# Mutating a nanobody against an Acinetobacter fimbrial protein

The target is a type 1 fimbrial protein from an unclassified Acinetobacter: MAQNIAFKGIHLSPISATDLDESDKTLLINKATGASVKHPVFIQISTPGGWNIVDLSAPWDTQARSIVYGTSNVARVGFRVSYFSKTGIVDAQDATARVNYTLHYN

The starting binder is a nanobody, numbered sequentially along its chain: QVQLVESGGGLVQAGGSLRLSCAASRSLDNIVLMGWYRQAPGKQRELVADIFMYGETDYADSVKGRFTIARDNAKNTAYLQMNSLKPEDTAVYYCNAVIDRRKPQHLWGQGTQVTVSS

Predicted structure:
């Protein structure tokens, strides 16, 4: 019996271990040259409604899953990208982060 | 819990119009997607149209240019304007909502009959 291949979603992972905060794997380190040393912002990814914050160290089967939607010819996956401040203080700064993604099928 | 309340179906002549409504019961829920599926006798349920919480829309090829989906986030309501109806559009139309939770949660309406006479 032939298997049907269906797109199931996107797995997010760090490009390197140094892209993630040491203690909170939901936080991407701001790699911008102009990042604040004293009050760095972090970048955090969640499902589109904000309900599930993505643990970037989690494997596919336990990572928070974005919904897959669209018609027969197009599959769409949405994410929310947010700034996070550990200190509650935000200095003027540039913000840049990177993340790897992998498409998952049946 | 989010409940879906559907309205607007009925009998219409070919070339006519109908407007379906689907209202979700909660205004601040994480309803990321609303839309309609339809099922004609002897056929599989098919996606007709959906609309993402940020306004992006998608349509089945068979309804493009004739149907328009819209969403009023303040009322948690989606609308399907169906113009230039054809007998082939005859089906039960089901409202669907997807809620952003730990796993995506699908909710379905009970279905509304649309009948297009030739």
């Amino acid at each position: 019996m032939a298997q049907n291949i269906a797109f199931k979603g996107i797995h997010l992972s760090p490009i390197s271990a140094t892209d993630l905060d040491e203690s909170d794997k939901t936080l991407l380190i701001n790699k911008a040259t102009g990042a604040s040393v004293k009050h760095p912002v972090f970048i955090q990814i969640s499902t589109p409604g904000g309900w599930n914050i993505v643990d970037l160290s989690a494997p596919w089967d336990t990572q928070a899953r974005s919904i897959v939607y669209g018609t027969s010819n197009v599959a769409r996956v949405g994410f929310r990208v947010s700034y996070f401040s550990k200190t509650g203080i935000v200095d003027a700064q540039d913000a840049t982060a990177r993340v790897n993604y992998t498409l998952h099928y049946n | 819990q989010v409940q879906l309340v559907e309205s607007g179906g009925g009998l219409v002549q070919a070339g006519g119009s109908l407007r379906l409504s689907c209202a979700a019961s909660r205004s601040l829920d994480n309803i990321v997607l609303m839309g309609w599926y339809r099922q004609a006798p002897g056929k599989q349920r098919e996606l007709v149209a959906d609309i993402f919480m940020y306004g992006e829309t998608d349509y089945a090829d068979s309804v493009k240019g004739r149907f328009t989906i819209a969403r009023d986030n303040a009322k948690n309501t989606a609308y399907l304007q169906m113009n230039s109806l054809k007998p082939e559009d005859t089906a039960v139309y089901y409202c669907n909502a997807v809620i952003d939770r730990r796993k995506p949660q699908h909710l379905w309406g009970q279905g509304t009959q649309v009948t297009v006479s030739s």

All structures and outcomes here come from computed predictions, not from measurements.

Trial 1. Would Phe52Ala + Glu56Asp mature the affinity of the starting binder, our first reference? In its CDR2 loop, Phe52 rests on target Pro48 and Tyr69, and Glu56 forms a salt bridge with target Arg76. Prediction: No, it erodes affinity. The variant has no reliable pose. Losing the aromatic ring is a plausible cause, though neither mutation is tested alone.

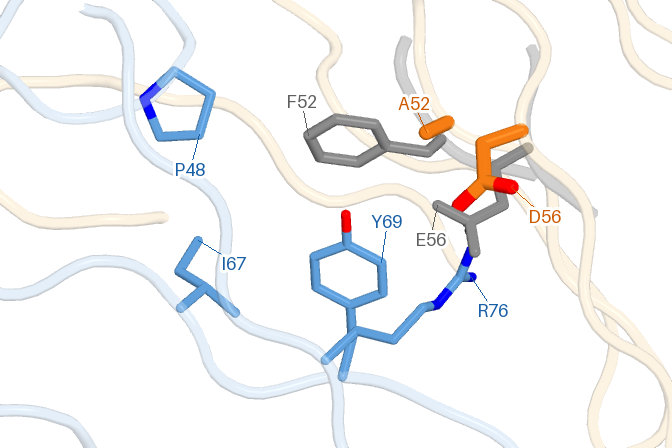
Phe52Ala + Glu56Asp near target Pro48, Ile67, Tyr69 and Arg76, with old side chains gray, new ones orange and target residues blue. In every panel, a dashed line is a polar contact in that particular model; the text follows the consensus of the predictions, so the two can differ.

Trial 2. How does Glu56Trp + Arg101Val affect binding strength? Glu56 pairs with target Arg76, while the backbone of Arg101, in CDR3, hydrogen-bonds to target Asn52. Prediction: Binding strength decreases. No dependable complex emerges. Tryptophan cannot form the salt bridge, which may contribute.

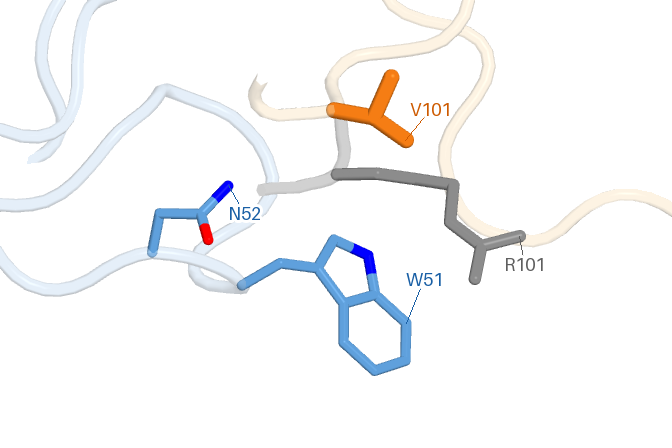
Arg101Val beside target Trp51 and Asn52.

Trial 3. Is binding impaired by Asp58Pro + Asp100Glu? Asp58, in CDR2, bonds to target Thr71 and Arg76. Asp100, in CDR3, hydrogen-bonds to target Thr47 and the Gly49 and Gly50 backbone. Prediction: Not at all; it is enhanced, and this variant becomes the reference. Pro58 gives up the polar bonds and lies against target Tyr69, Gly70 and Arg76. Glu100 keeps its predecessor's bonds, adds one to the target's Trp51 backbone and touches Pro48 and Trp51. Its extra length probably suits this loop, although the credit cannot be divided.

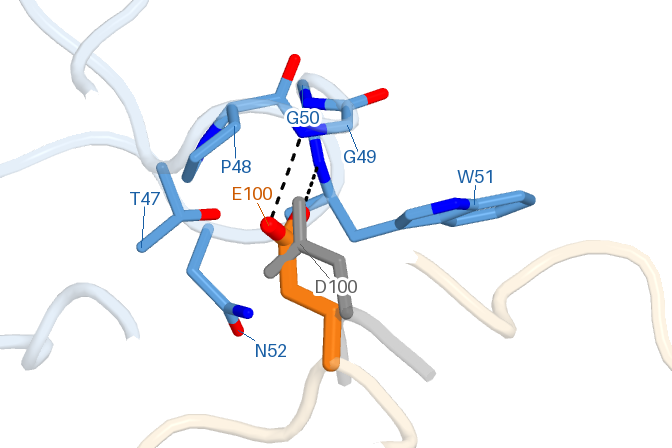
Asp100Glu along the target loop from Thr47 to Asn52.

Trial 4. How does Phe52Leu + Val98Phe compare with the reference in affinity? Phe52 covers target Pro48 and Tyr69, and Val98, in CDR3, touches target Ile67. Prediction: It falls far short, with no trustworthy pose. Both positions stay hydrophobic, so shape may matter: leucine lacks a flat face, and phenylalanine may crowd a space that fits valine.

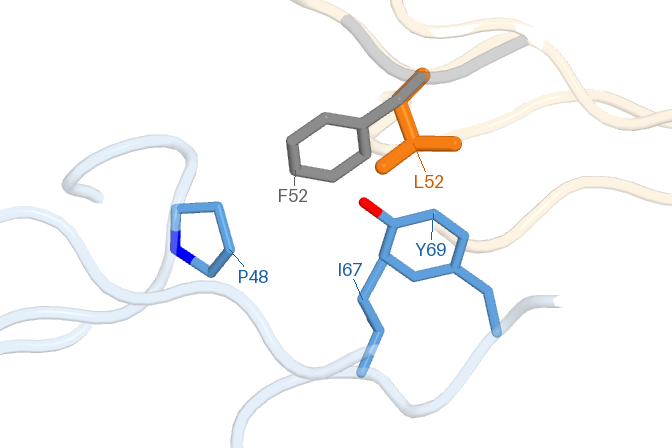
Phe52Leu overlaid on the reference pose, near target Pro48, Ile67 and Tyr69.

Trial 5. True or false: Glu100Ser + Lys103Tyr would outperform the reference. Glu100 grips the target loop from Thr47 to Trp51. Lys103, also in CDR3, bonds to the target's Asp61 backbone and lies against the like-charged Arg65. Prediction: False, it would underperform badly. The placement becomes uncertain, perhaps because serine is too short and lacks the carboxylate to replace glutamate's bonds.

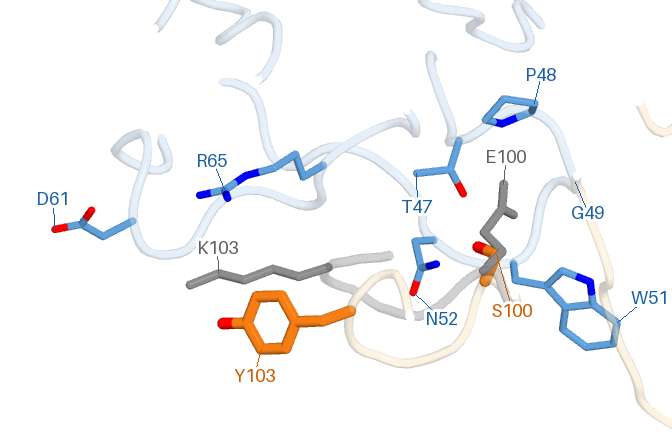
Glu100Ser + Lys103Tyr overlaid on the reference pose, near target Thr47, Trp51, Asp61 and Arg65.

Trial 6. Would Glu56Asp + Lys103Arg count as affinity-maturing? Glu56 now bonds to target Tyr69 as well as Arg76, and Lys103 meets target Asp61 and Arg65. Prediction: Yes, it matures affinity markedly, giving a new reference. Asp56 keeps both bonds and also nestles against Tyr69, while Arg103 repeats lysine's contacts. The shorter acid may fit more snugly, but so small a difference hardly explains the gain. The result does point toward Phe52Ala as the problem in trial 1.

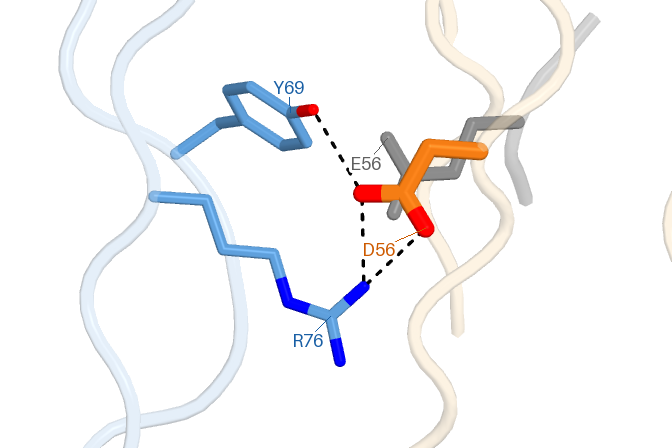
Glu56Asp beside target Tyr69 and Arg76.

Trial 7. What does Pro58Ser + Arg103Thr do to binding strength? Pro58 sits against target Tyr69, Gly70 and Arg76, and Arg103 reaches target Asp61 and Arg65. Prediction: Binding strength decreases sharply. Ser58 hydrogen-bonds to Arg76 but leaves Tyr69, Thr103 makes no lasting contact, and binder Asp50 loses its bond to target Gly70. The new polar contact apparently cannot repay these losses.

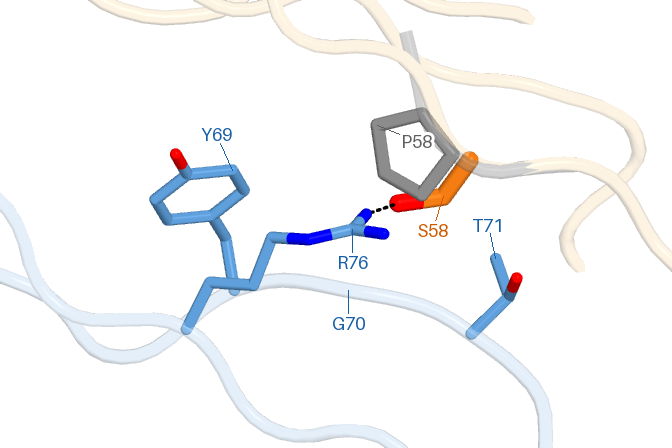
Pro58Ser among target Tyr69, Gly70, Thr71 and Arg76.

Trial 8. Does Pro58Asp + His106Tyr impair binding? Pro58 leans on target Tyr69, Gly70 and Arg76, whereas His106, in CDR3, only grazes target Ile67. Prediction: Yes, severely. Asp58 hydrogen-bonds to target Thr71, but neither it nor binder Asp56 packs against Tyr69. Since Tyr106 remains peripheral, the loss of proline is the likelier cause.

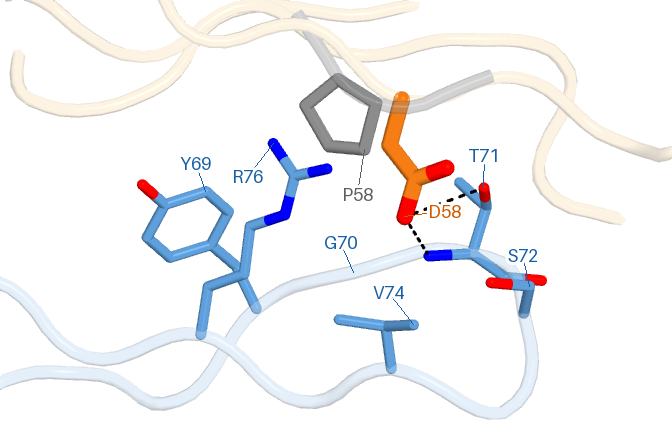
Pro58Asp near target Tyr69, Gly70, Thr71 and Arg76.

Trial 9. Where does Leu33Val + Arg101Pro stand against the reference? Leu33, in CDR1, touches target Tyr69, and the Arg101 backbone bonds to target Asn52. Prediction: It falls well below the reference, and no convincing pose forms. Valine shortens the reach toward Tyr69, while proline removes a backbone NH and constrains the loop. Either could be responsible.

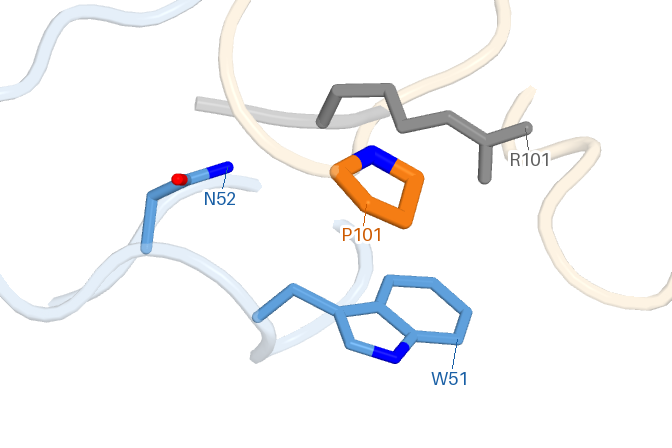
Arg101Pro beside target Trp51 and Asn52.

Trial 10. True or false: Glu100Met + Arg101Phe would bind better than the reference. These neighbors hold the target stretch from Thr47 to Asn52. Prediction: False, it would do far worse. The complex is poorly defined. Methionine offers length without a carboxylate, suggesting that reach alone is insufficient, though Phe101 may share the blame.

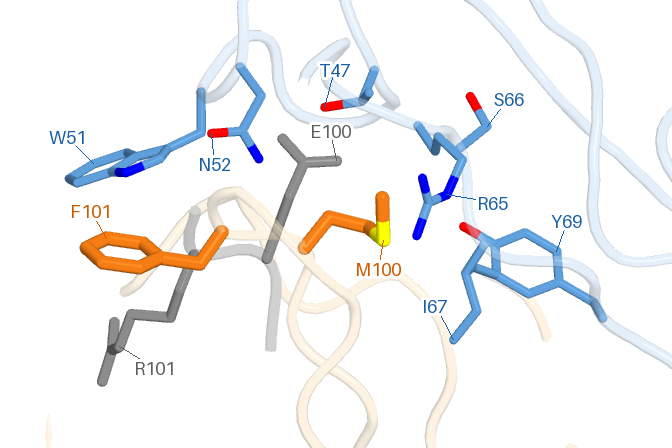
Glu100Met + Arg101Phe near target Thr47, Trp51, Asn52 and Ile67.

Trial 11. Would Asp50Ser + Tyr54Arg, both in CDR2, mature affinity? Asp50 bonds to the target's Gly70 backbone. Tyr54 rests on target Pro48 and hydrogen-bonds to its backbone and to Arg80. Prediction: No, it erodes affinity heavily. Ser50 only brushes target Tyr69, and Arg54 brings a positive charge close to Arg80. Binder Met53 also loses target Pro48 and Gly49. Lost bonds and charge repulsion probably combine.

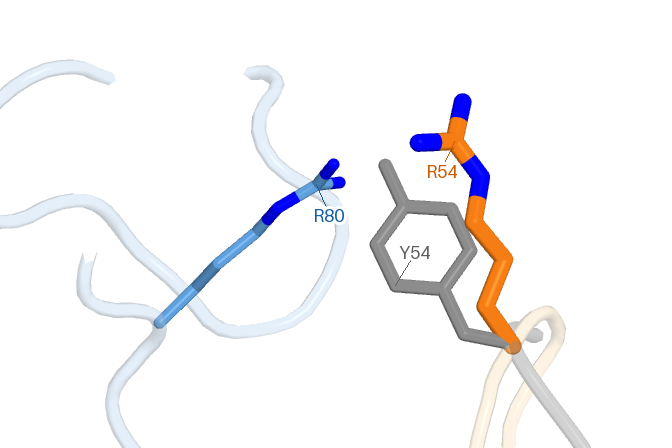
Tyr54Arg near target Arg80, with the old binder overlaid on the new pose.

Trial 12. What is the impact of Asn30Phe + Asp56Asn? Asn30, in CDR1, touches target Trp51, and Asp56 bonds to target Tyr69 and Arg76. Prediction: Binding strength decreases greatly, leaving no credible pose. Asparagine keeps aspartate's shape but drops its charge, so the salt bridge may be important. The bulk of Phe30 is another possible cause.

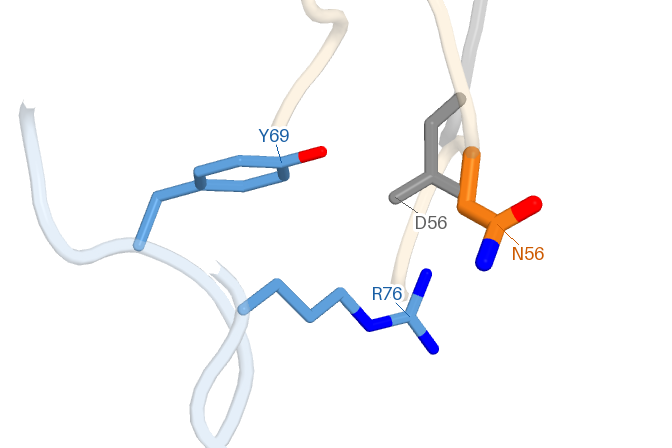
Asp56Asn overlaid on the reference pose, beside target Tyr69 and Arg76.

Trial 13. Is binding impaired by Pro58Asp + Arg101Gly? Pro58 contacts target Tyr69, Gly70 and Arg76, and Arg101 bonds through its backbone to target Asn52. Prediction: Yes, strongly impaired. Gly101 preserves that bond, but Asp58 turns to target Thr71, and binder Asp56 loses its salt bridge with Arg76. Proline may help hold the neighboring acid in place.

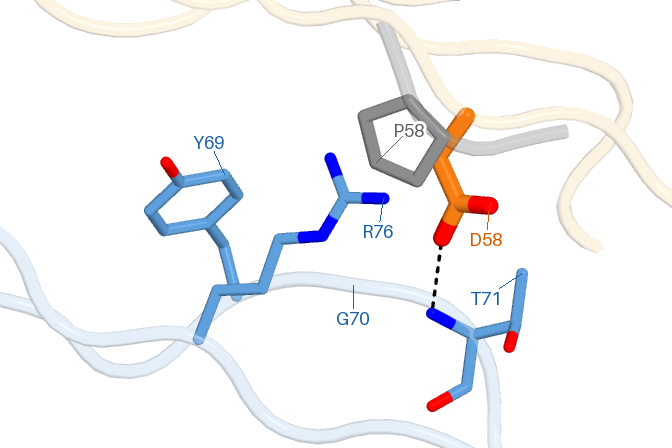
Pro58Asp among target Tyr69, Gly70, Thr71 and Arg76.

Trial 14. How does Asp50Gln + Pro104Tyr measure up to the reference? Asp50 bonds to the target's Gly70 backbone, and Pro104, in CDR3, touches target Ile67. Prediction: It outperforms the reference and replaces it. Gln50 keeps the Gly70 bond. Tyr104 lies against target Ser66 and Ile67 and hydrogen-bonds to the Arg65 and Ile67 backbone, while binder Phe52 gains contact with target Gly78. Tyrosine's combination of ring and hydroxyl is the likelier benefit, though it is not isolated.

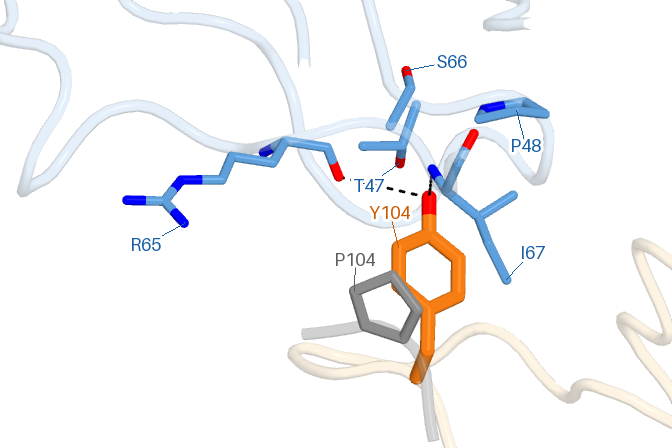
Pro104Tyr near target Thr47, Pro48, Arg65, Ser66 and Ile67.

Trial 15. True or false: Glu100Lys + Tyr104Phe would beat the reference. Glu100 binds the target's Thr47 to Trp51 loop, and Tyr104 its Arg65 to Ile67 segment. Prediction: False, it would underperform by a wide margin, with no settled pose. Lysine cannot accept the hydrogen bonds that glutamate can, and phenylalanine lacks the hydroxyl, so both anchors probably suffer.

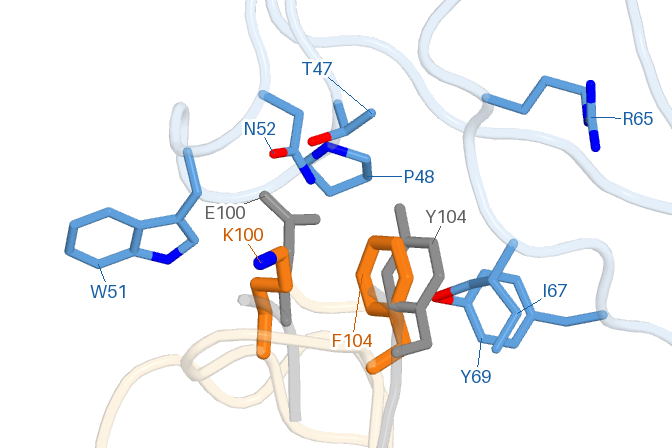
Glu100Lys + Tyr104Phe near target Thr47, Trp51, Arg65 and Ile67.

Trial 16. Would Phe52Gly + Tyr104Phe be an affinity-maturing change? Phe52 contacts target Pro48, Tyr69 and Gly78, and Tyr104 bonds to the target backbone at Arg65 and Ile67. Prediction: No, it erodes affinity. Gly52 scarcely reaches Tyr69, and binder Tyr54 loses Pro48. Phe104 packs against target Thr47, Pro48, Ser66 and Ile67 but forms no hydrogen bonds. Because a pose survives, Glu100Lys looks like the more damaging mutation in trial 15.

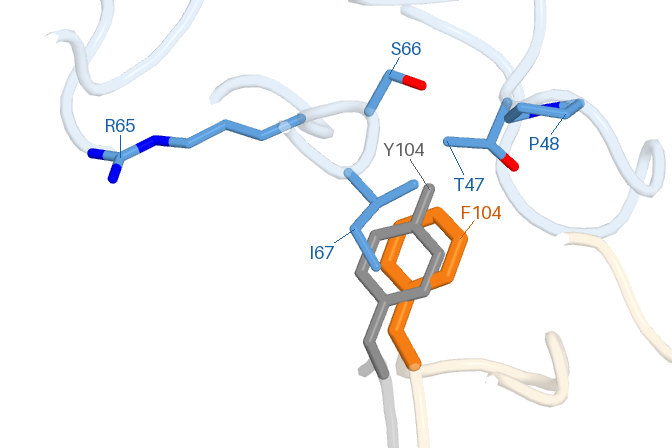
Tyr104Phe near target Thr47, Pro48, Arg65, Ser66 and Ile67.

Trial 17. How does binding strength respond to Pro58Asp + Tyr104Pro, which restores two starting residues? Pro58 rests on target Tyr69, Gly70 and Arg76, and Tyr104 holds target Arg65 to Ile67. Prediction: It decreases steeply. Asp58 forms a salt bridge with Arg76, but binder Asp56 loses its bond to Tyr69, and Pro104 touches only Ile67. The added charge pair seems a poor exchange for those hydrogen bonds.

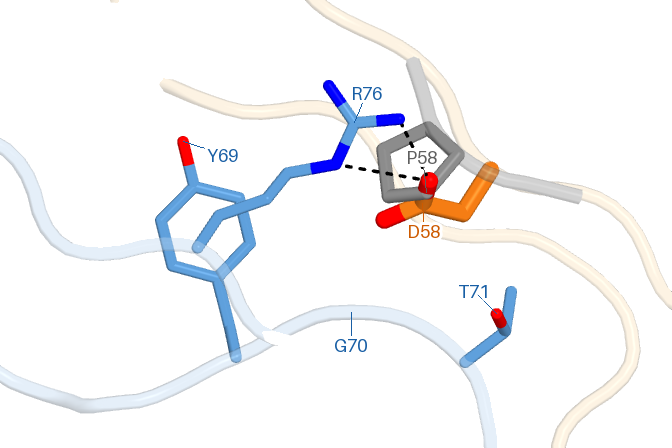
Pro58Asp beside target Tyr69, Gly70, Thr71 and Arg76.

Trial 18. Does Gln50Trp + Arg101Ile impair binding? Gln50 bonds to the target's Gly70 backbone, and Arg101 now lies against target Trp51 while bonding to Asn52. Prediction: Yes, substantially. Trp50 presses on target Tyr69 and Gly70 without the hydrogen bond, and Ile101 hardly meets Trp51 or Asn52. Hydrophobic bulk appears not to replace these polar contacts.

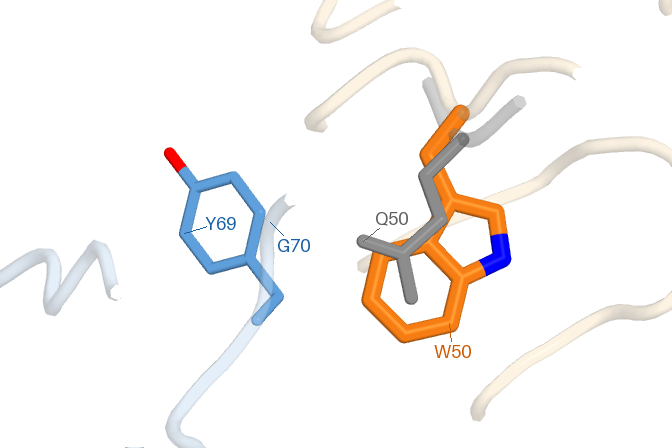
Gln50Trp beside target Tyr69 and Gly70.

The best design comes from trial 14 and carries Asp50Gln + Glu56Asp + Asp58Pro + Asp100Glu + Lys103Arg + Pro104Tyr. It has a confidently modelled interface and is predicted to bind far better than the start: QVQLVESGGGLVQAGGSLRLSCAASRSLDNIVLMGWYRQAPGKQRELVAQIFMYGDTPYADSVKGRFTIARDNAKNTAYLQMNSLKPEDTAVYYCNAVIERRRYQHLWGQGTQVTVSS

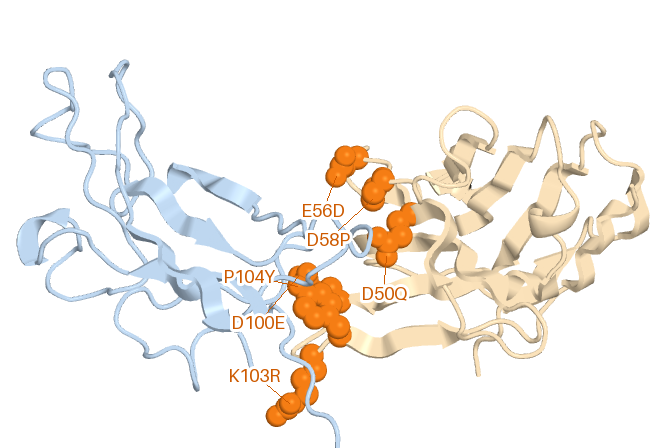
The final complex, with the target pale blue, the binder pale orange and side chains that differ from the start as orange spheres.

The predictions favor a binder that hydrogen-bonds to the exposed backbone of the target's loops and packs around its Pro48 and Tyr69. In CDR3, that means glutamate at 100 for the target's Thr47 to Trp51 loop, arginine at 101 beside Trp51 and Asn52, and tyrosine at 104 for Arg65 to Ile67. Arg103 arrives with a large predicted gain but has no steady contact in the final model, so its role is unclear.

In CDR2, the favored residues are glutamine at 50 for target Gly70, aromatic rings at 52 and 54 around Pro48, a short acid at 56 for Tyr69 and Arg76, and proline at 58 packing beside it. The binder's Val32, Leu33 and Val98 add hydrophobic contacts with target Pro48, Tyr69 and Ile67, respectively.

Since mutations always come in pairs, individual preferences remain inferences. With that caution, the predictions argue against removing the acids at 56 and 100, shrinking Phe52, replacing Arg101, dropping the hydroxyl of Tyr104, putting serine or aspartate at 58, or pointing a positive charge at target Arg80.